User: What is the target, and where does the binder sit?

Expert: It is Xenopus thioredoxin, a small redox protein. The binder, an antibody Fv, covers the region around its paired active-site cysteines, including nearby helices and loops.

User: The target sequence is: MNQVNDCDELDCVLKKSGRKLVVVALSSKRCGYCKLTTPYLESLIQHMPDVVFIKADVSESQELLEKFKCTGLPAFHFFHNNNRVYFFQGANTEFLGKKIQELRRLCN

The starting Fv is: VH: QVQLQESGPGLVKPSQTLSLTCTVSGYSITSYYFWNWIRQHPGKGLEWIGYILANGETEYNPSLKSRVTISRDTSKNQFSLKLSSVTAADTAVYYCARKSYSSAYWGQGTLVTVSS VL: DVVMTQSPLSLPVTLGQPASISCRSSQSLLLGNGNTYLEWFQQRPGQSPRLLIYGVSNRASGVPDRFSGSGSGTDFTLKISRVEAEDVGVYYCYQIFILPATFGQGTKLEIK

Backbone model:
């Protein structure tokens, strides 16, 4: 999974993603529920080459924390054509998977 | 429904390795949950030992990290705990547990006594 | 590590009366102004623990509505509106928001 460490890296990836759905997963190194979701996201990457997955570590980047107005972890921000189209917080992998499939279809 | 059952020797001698297995039925251990080991000393509270994830990644309580290994055998739908160099302080009821954000399933627990 | 401190450690309660258990974390379980990941487990005598509350205030499946959770940041409370005989046991707060996962010391609820 591609990782970004600041807003410039994030903006670069968003611009290069074209019309693909982009899933930005906010995390931190000691976040237990972030670790719970990681194997699930890795599985999705293997099966969804038309979706861009990005990990953003907010524990060492105040600018990422402020840009996303991050209030809890894990958090998921969904982009299409450089616009955020959805957001949620929590470690519910069933909801996450259903939402990715829904938004993925809308981006096609 | 999901059921978890701990198994292993109830008596272990000091300095030996405590070895326990959690057998899971009704659900696959390759599913996206915390697969935990947790212990409870006699008359005391709960202590988290560690977990293994669907991808085999582990996390351990730092107080035990030098002595603990959690592993799995997906063909048997089992995950296991090894705790080396045990002392009487390791006498406890040991639980395995499956945890998600909103649910938890615990085994019945098994008492392991460390005694000469 | 995040130390979870419960109060009281022993809680005798009259049947039908309310009970309240406090849990304090040594570090904030918040990031910014958002959600907190604090959980409560119940362990009845001779039984394995069960999940009562997740995400501070959400009742797990099958948990009666007389149990409620509240709090934010470092201060959390479990309340039982009307204690019943089956509520006897030990209650633990728990967090895994900041690894390693940690439990409180437990609060033993008894009928007096």
């Amino acid at each position: 999974m591609n990782q970004v460490n600041d807003c410039d890296e994030l903006d670069c990836v968003l611009k290069k993603s074209g019309r693909k759905l982009v899933v930005v997963a906010l995390s931190s190194k000691r976040c237990g529920y972030c670790k719970l979701t990681t194997p699930y996201l890795e599985s999705l990457i293997q099966h969804m080459p038309d979706v861009v997955f990005i990990k953003a570590d907010v524990s060492e980047s105040q600018e990422l924390l402020e840009k996303f107005k991050c209030t809890g972890l894990p958090a998921f921000h969904f982009f299409h054509n450089n616009n955020r189209v959805y957001f949620f917080q929590g470690a519910n992998t069933e909801f996450l998977g259903k939402k990715i499939q829904e938004l993925r279809r809308l981006c096609n | 429904q999901v059921q978890l059952q701990e198994s292993g020797p109830g008596l272990v001698k000091p300095s030996q390795t405590l070895s326990l297995t959690c057998t899971v039925s009704g659900y696959s251990i390759t599913s996206y949950y915390f697969w935990n080991w947790i212990r409870q000393h006699p008359g005391k509270g709960l202590e988290w030992i560690g977990y293994i994830l669907a991808n085999g990644e582990t996390e351990y309580n730092p107080s035990l990290k030098s002595r603990v290994t959690i592993s799995r055998d997906t063909s048997k739908n089992q995950f296991s705990l090894k705790l080396s160099s045990v002392t009487a302080a390791d006498t406890a009821v040991y639980y395995c547990a499956r945890k998600s954000y909103s649910s938890a399933y615990w085994g019945q627990g098994t008492l392991v006594t460390v005694s000469s | 590590d995040v130390v979870m401190t419960q109060s009281p450690l022993s809680l005798p309660v009259t049947l039908g009366q309310p009970a309240s258990i406090s849990c304090r974390s040594s570090q904030s379980l918040l990031l910014g102004n958002g959600n907190t990941y604090l959980e409560w487990f119940q362990q009845r005598p001779g039984q394995s623990p069960r999940l009562l509350i997740y995400g501070v205030s959400n009742r797990a499946s099958g948990v009666p509505d007389r149990f409620s959770g509240s709090g934010s940041g470092t201060d959390f409370t479990l309340k039982i509106s009307r204690v019943e005989a089956e509520d006897v046991g030990v209650y633990y707060c728990y967090q895994i928001f900041i690894l390693p996962a940690t439990f409180g010391q437990g609060t033993k609820l008894e009928i007096k």

How do they meet?

Expert: All structures and binding effects here are computed, not measured. Numbering is sequential along each chain; HC and LC mark the binder's heavy and light chains, and unprefixed residues are the target's.

Tyr33 lies against HC Phe34, HC Tyr101, LC Tyr37 and LC Ile96, and hydrogen-bonds to HC Lys99 and LC Glu39. HC Tyr32 rests on helical Pro39 and Tyr40, HC Glu59 pairs with Lys35, and LC loops reach Arg30, Thr71 and Leu73.

User: Rate HC F34Y + LC Y37L as positive, negative or null for affinity.

Expert: Strongly negative, by prediction. HC Phe34 originally covers Gly32, Tyr33 and Leu36, while LC Tyr37 hydrogen-bonds to the Leu73 backbone. The variant cannot be placed reliably, so its contacts are unknown. The start remains the running best.

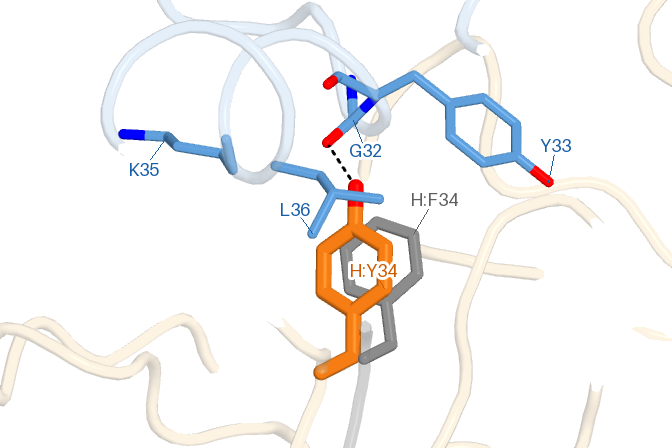
HC F34Y beside Tyr33 and Leu36, with the old side chain gray, the new one orange and target residues blue. In every panel, a dashed line is a polar contact in that particular model; a bond that most other predictions lack is treated as absent in the text.

User: Gain, loss or no change from LC F97W?

Expert: A predicted gain. In CDR-L3, phenylalanine only grazes the target, whereas tryptophan settles against Gly72 and Leu73, and LC Leu31 gains Cys70. The larger ring probably fills space beside this loop. This variant becomes the running best.

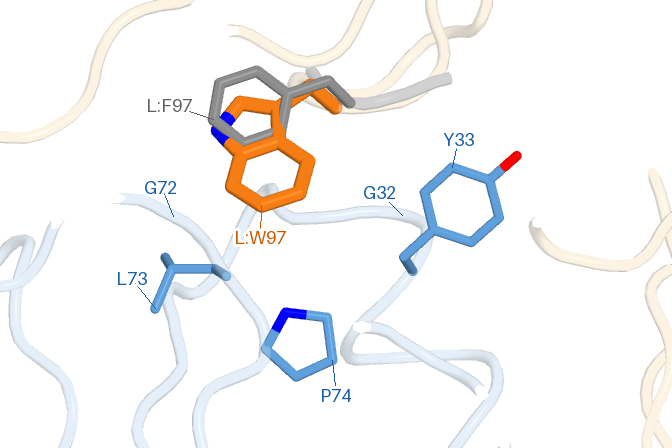
LC F97W near Gly72 and Leu73.

User: Does LC N35F + LC I98D favour or disfavour binding?

Expert: It disfavours predicted binding. LC Asp98 forms a salt bridge with Arg30, but LC Phe35 loses the backbone hydrogen bond that asparagine makes with Thr71, and CDR-H2 lets go of Pro39. Those losses may outweigh the new charge pair.

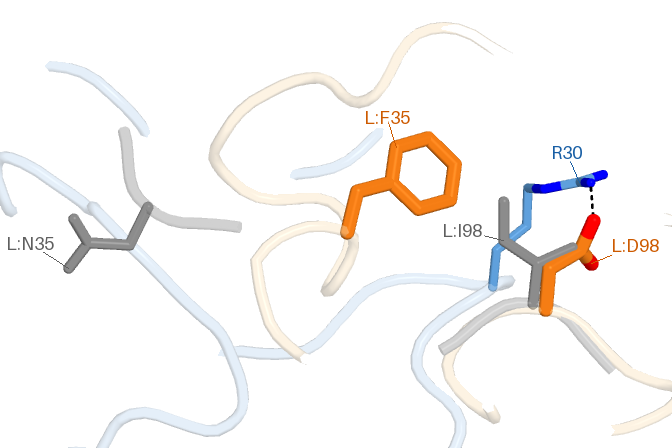
LC N35F + LC I98D with Arg30, the old binder overlaid on the new pose.

User: Would you expect HC Y32H + LC I96M to loosen the binder's hold?

Expert: Yes, the modelled hold loosens greatly. The smaller histidine keeps Tyr40 but loses Pro39. Methionine still meets Tyr33, without isoleucine's backbone hydrogen bond to Gly32. Either mutation could be responsible.

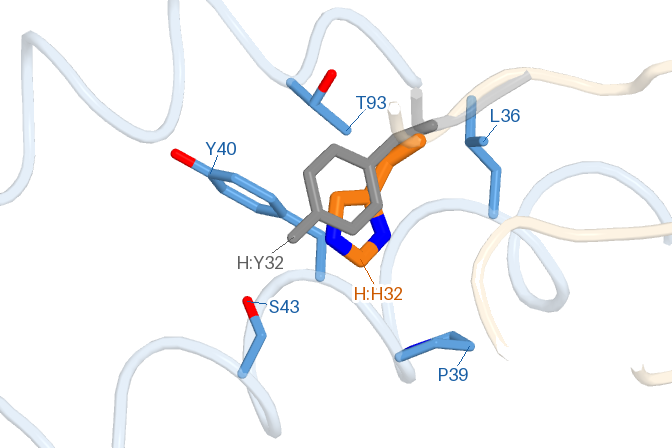
HC Y32H beside Pro39 and Tyr40.

User: How would you rate HC Y32H + LC N35F for affinity?

Expert: Negative, as computed. Histidine again gives up Pro39, and phenylalanine the Thr71 backbone bond; the salt bridge from HC Glu59 to Lys35 also goes. The fit seems to suffer at both helix and loop.

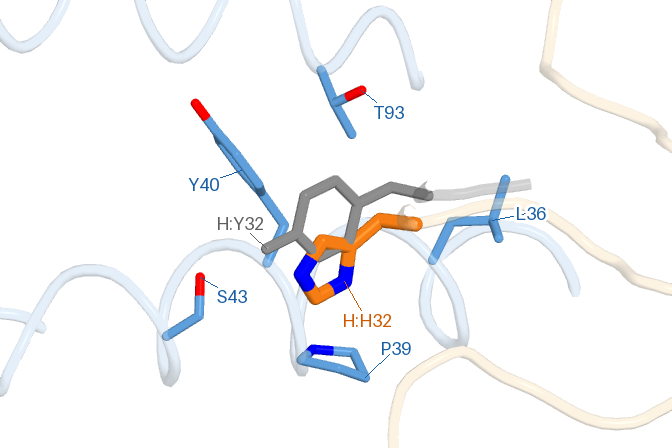
HC Y32H with Leu36, Pro39 and Tyr40.

User: Is HC Y32H + LC Y37F a gain, a loss or no change?

Expert: A predicted loss. Histidine keeps Pro39 and Tyr40 here, and LC Phe37 lies against Tyr33, Leu73 and Pro74, where the running best's tyrosine only skims the surface. The cost may lie elsewhere, as HC Phe34 leaves Gly32 and CDR-H2 leaves Pro39.

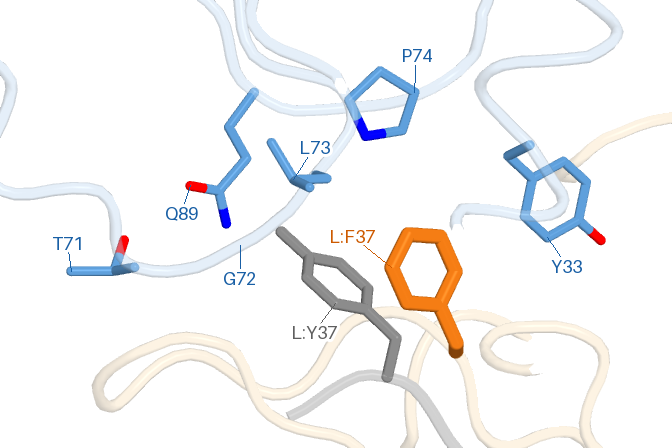
LC Y37F near Tyr33, Leu73 and Pro74.

User: Comment on whether HC F34S + LC I98M favours binding.

Expert: It is predicted to disfavour binding heavily. No dependable pose emerges. Serine removes the ring covering Tyr33 and Leu36, a plausible cause, though replacing the isoleucine against Arg30 could also contribute.

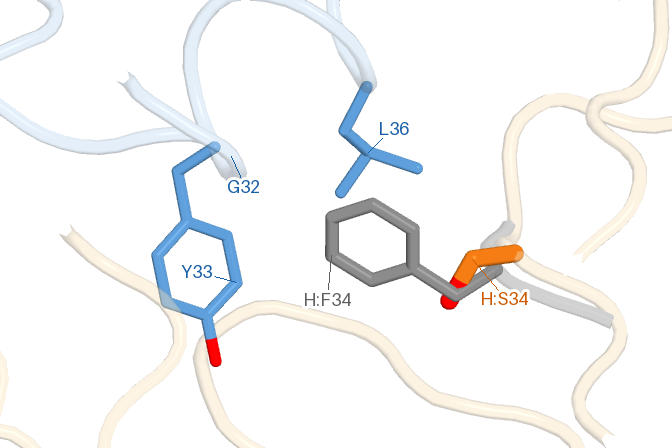
HC F34S by Tyr33 and Leu36, the variant overlaid on the earlier pose.

User: Would HC N55I + LC N35S loosen the hold?

Expert: Yes, it is expected to. Isoleucine preserves the Pro39 contact, but serine merely brushes Thr71 and Gly72, without the backbone bond. A side chain can influence such a bond by shaping its loop, which may apply here. The Lys35 salt bridge also disappears.

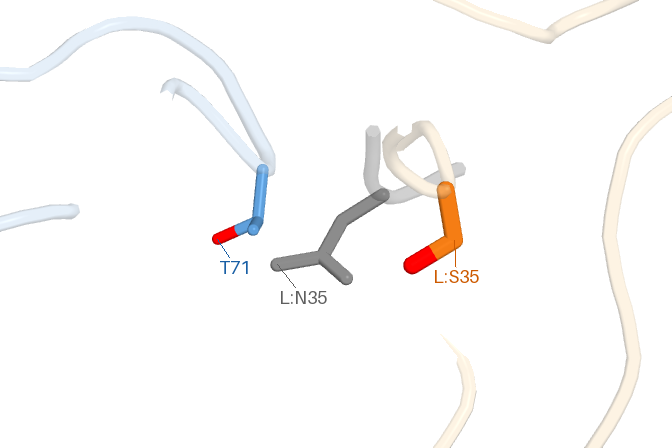
LC N35S near Thr71, the old binder overlaid on the new pose.

User: Rate LC L31F: positive, negative or null?

Expert: Negative for predicted affinity. This CDR-L1 leucine touches Leu65, Cys70, Gly72 and Leu73, and phenylalanine adds Val58. However, HC Glu59 loses its salt bridge with Lys35, so extra local packing may come at a price elsewhere.

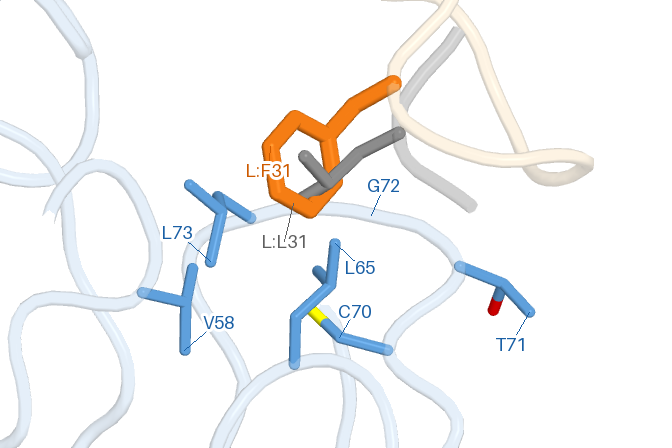
LC L31F among Val58, Leu65, Cys70 and Leu73.

User: Gain, loss or no change from LC Y37F alone?

Expert: A large computed loss. Without the hydroxyl, the ring sits more firmly on Leu73, while HC Phe34 loses Gly32 and HC Leu53 loses Pro39. The contacts do not explain why this fares worse than its pairing with HC Y32H.

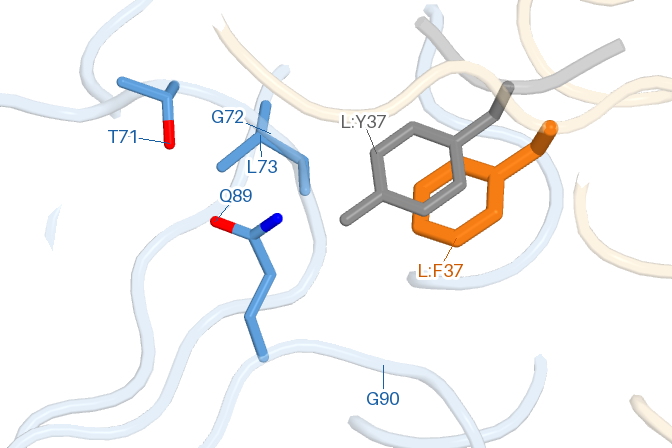
LC Y37F beside Leu73 and Gln89.

User: Does LC L31M + LC E39R favour or disfavour binding?

Expert: It sharply disfavours modelled binding, leaving no trustworthy pose. LC Glu39 accepts a hydrogen bond from Tyr33, a role that long, positive arginine suits poorly. Its effect cannot be separated from methionine's on the Leu65 patch.

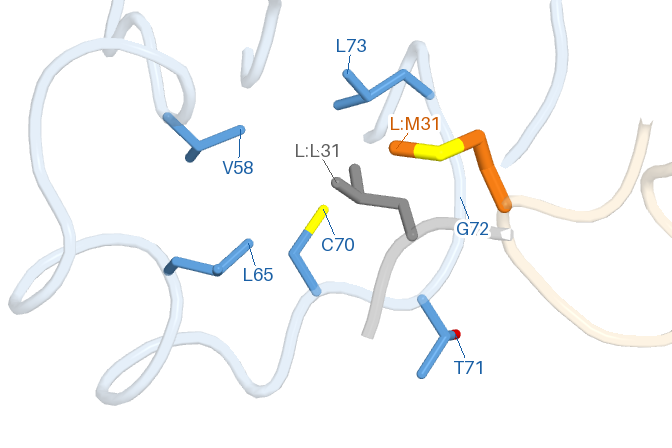
LC L31M near Leu65, Cys70 and Leu73.

User: Would you expect HC Y101I to loosen the hold?

Expert: Yes, the predicted hold is far weaker. Both side chains reach Tyr33 and Ala91 from CDR-H3, so the contacts offer no explanation. Perhaps a flat ring fits against Tyr33 better than a branched chain.

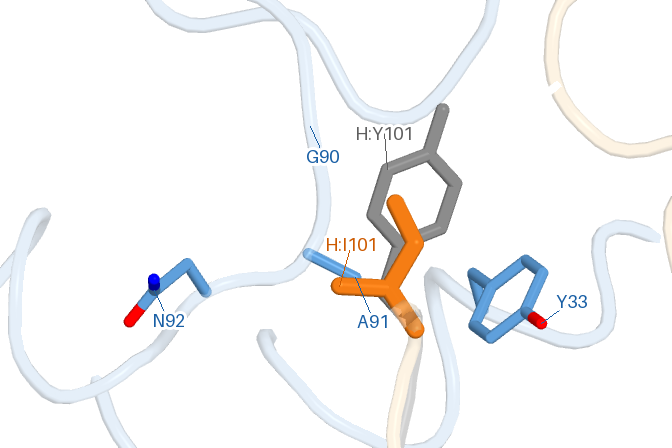
HC Y101I beside Tyr33 and Ala91.

User: Rate HC S100D + LC G32E for affinity.

Expert: Negative, the prediction says. Both original residues make only glancing contact. Aspartate adds a hydrogen bond to Tyr33 involving backbone, and glutamate reaches Leu65, but HC contacts with Gly32 and Pro39 are lost. A charge beside hydrophobic Leu65 may also be costly.

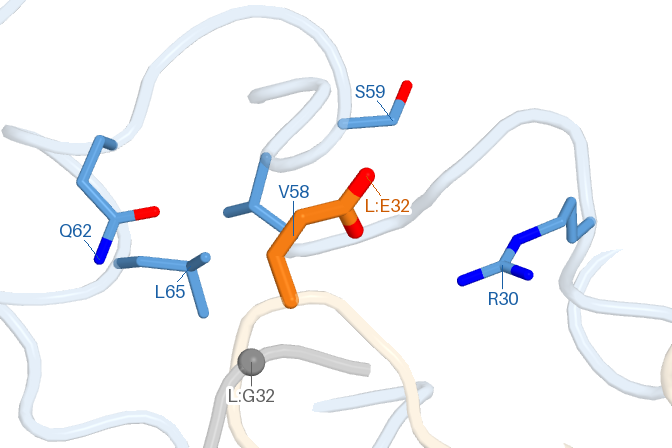
LC G32E near Gln62 and Leu65, the old binder overlaid on the new pose.

User: Gain, loss or no change from HC Y32W + LC L31F?

Expert: A computed gain. Tryptophan keeps Pro39 and Tyr40 and extends to Leu36, Ser43 and Thr93, with a backbone hydrogen bond to the last. HC Tyr27 and HC Tyr33 now hydrogen-bond to Glu94, while LC Phe31 adds Val58 and Thr71. Since LC L31F alone does worse, tryptophan probably drives the gain, although the two may cooperate. Both join the running best.

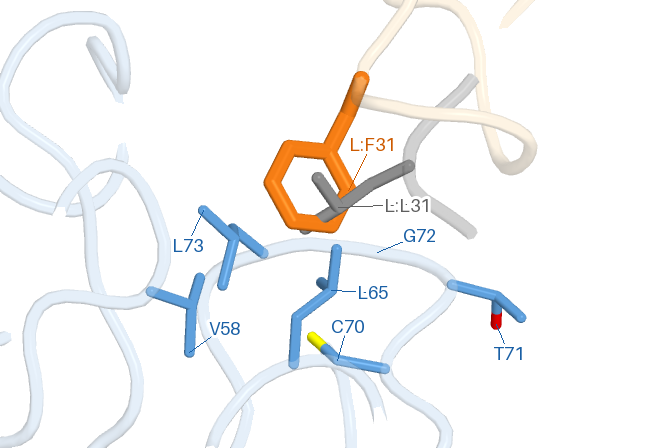
LC L31F with Val58, Leu65, Thr71 and Leu73.

User: Comment on whether HC S31G + LC I96M favours binding.

Expert: It favours predicted binding. HC position 31 has no lasting target contact either way, and methionine meets Tyr33 as isoleucine does. LC Tyr37 gains packing against Tyr33, while HC Lys99 loses its hydrogen bond there. The cause is unclear, especially as LC I96M fares badly alongside HC Y32H. Both mutations enter the running best.

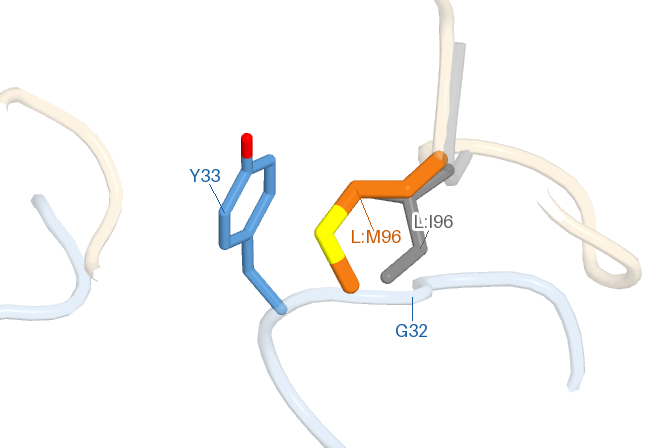
LC I96M beside Gly32 and Tyr33.

User: Would HC W32H + LC N35F loosen the hold?

Expert: Yes, severely, as modelled. Histidine retains Tyr40 and Thr93 but loses Leu36, Pro39, Ser43 and the hydrogen bond. Phenylalanine lies along Thr71 to Leu73 without asparagine's backbone bond. That packing apparently cannot repay the losses.

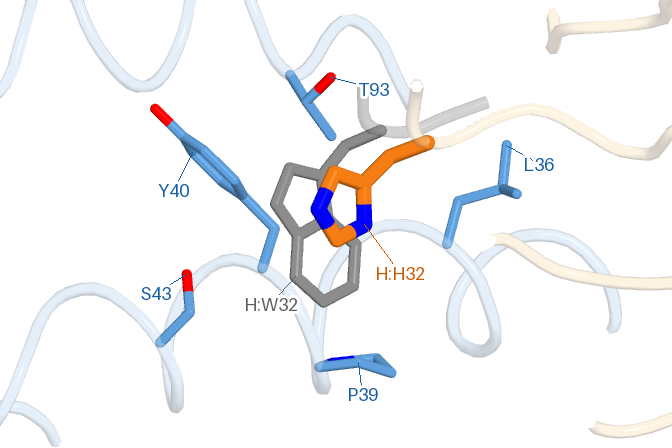
HC W32H among Leu36, Pro39, Tyr40 and Thr93.

User: Is LC M96G + LC W97F positive, negative or null for affinity?

Expert: Strongly negative, by prediction. Glycine all but abandons Tyr33. Phenylalanine keeps tryptophan's Cys31 contact and Gly32 backbone bond but loses Leu73. Bulk here seems useful, and glycine may also make CDR-L3 too flexible.

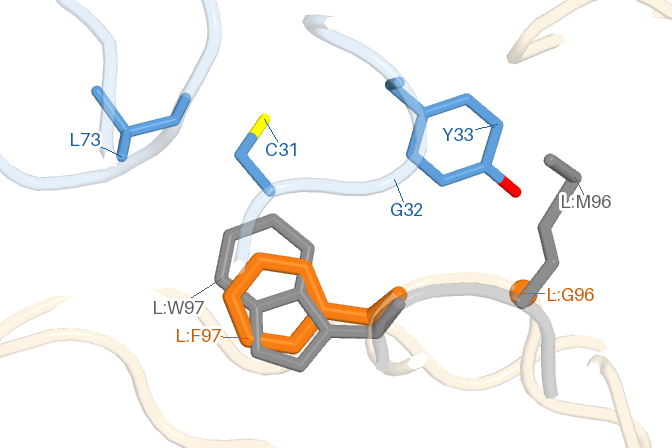
LC M96G + LC W97F near Cys31, Gly32, Tyr33 and Leu73.

User: Gain, loss or no change from LC T36G + LC L99D?

Expert: A predicted loss. Aspartate keeps leucine's contact with Lys35 and adds a salt bridge. LC position 36 has no stable target contact before or after, yet neighbouring LC Asn35 loses Gly72 and its Thr71 bond. Glycine may unsettle that loop, though neither mutation is tested alone.

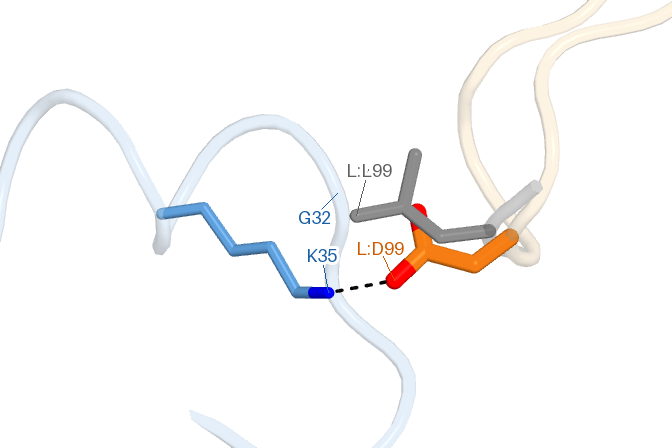
LC L99D beside Gly32 and Lys35.

User: Which design is best overall?

Expert: The one carrying HC S31G + HC Y32W + LC L31F + LC I96M + LC F97W. It is predicted to bind far better than the start, with a confidently modelled interface.

Its sequence is: VH: QVQLQESGPGLVKPSQTLSLTCTVSGYSITGWYFWNWIRQHPGKGLEWIGYILANGETEYNPSLKSRVTISRDTSKNQFSLKLSSVTAADTAVYYCARKSYSSAYWGQGTLVTVSS VL: DVVMTQSPLSLPVTLGQPASISCRSSQSLLFGNGNTYLEWFQQRPGQSPRLLIYGVSNRASGVPDRFSGSGSGTDFTLKISRVEAEDVGVYYCYQMWILPATFGQGTKLEIK

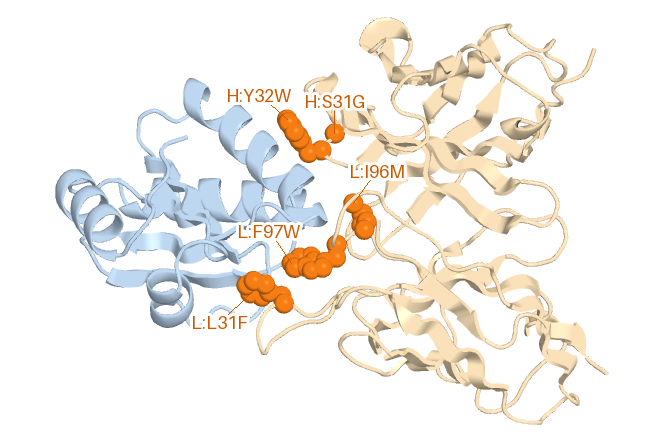
The final complex, with the target pale blue, the binder pale orange and side chains that differ from the start as orange spheres.

User: What does this target want from a binder?

Expert: The predictions favour enclosing Tyr33 with aromatic HC Phe34, HC Tyr101 and LC Tyr37, hydrophobic LC Met96, and a hydrogen-bond acceptor at LC Glu39. They favour tryptophan at HC 32, spanning Leu36 to Ser43 and reaching Thr93, and at LC 97, against Cys31 and Leu73. LC Asn35 supplies backbone pairing with Thr71, while LC Phe31 covers the hydrophobic Leu65 patch, though it features in a gain only alongside HC Trp32.

They argue against isoleucine at HC 101 and removing the LC Tyr37 hydroxyl. Less certainly, because these mutations come in pairs, they discourage histidine at HC 32, glycine at LC 96, and replacing HC Phe34, LC Asn35 or LC Glu39. Variants adding acidic residues all fare worse, even with new salt bridges, so the modelled preference is for broad aromatic packing that preserves the Thr71 backbone bond.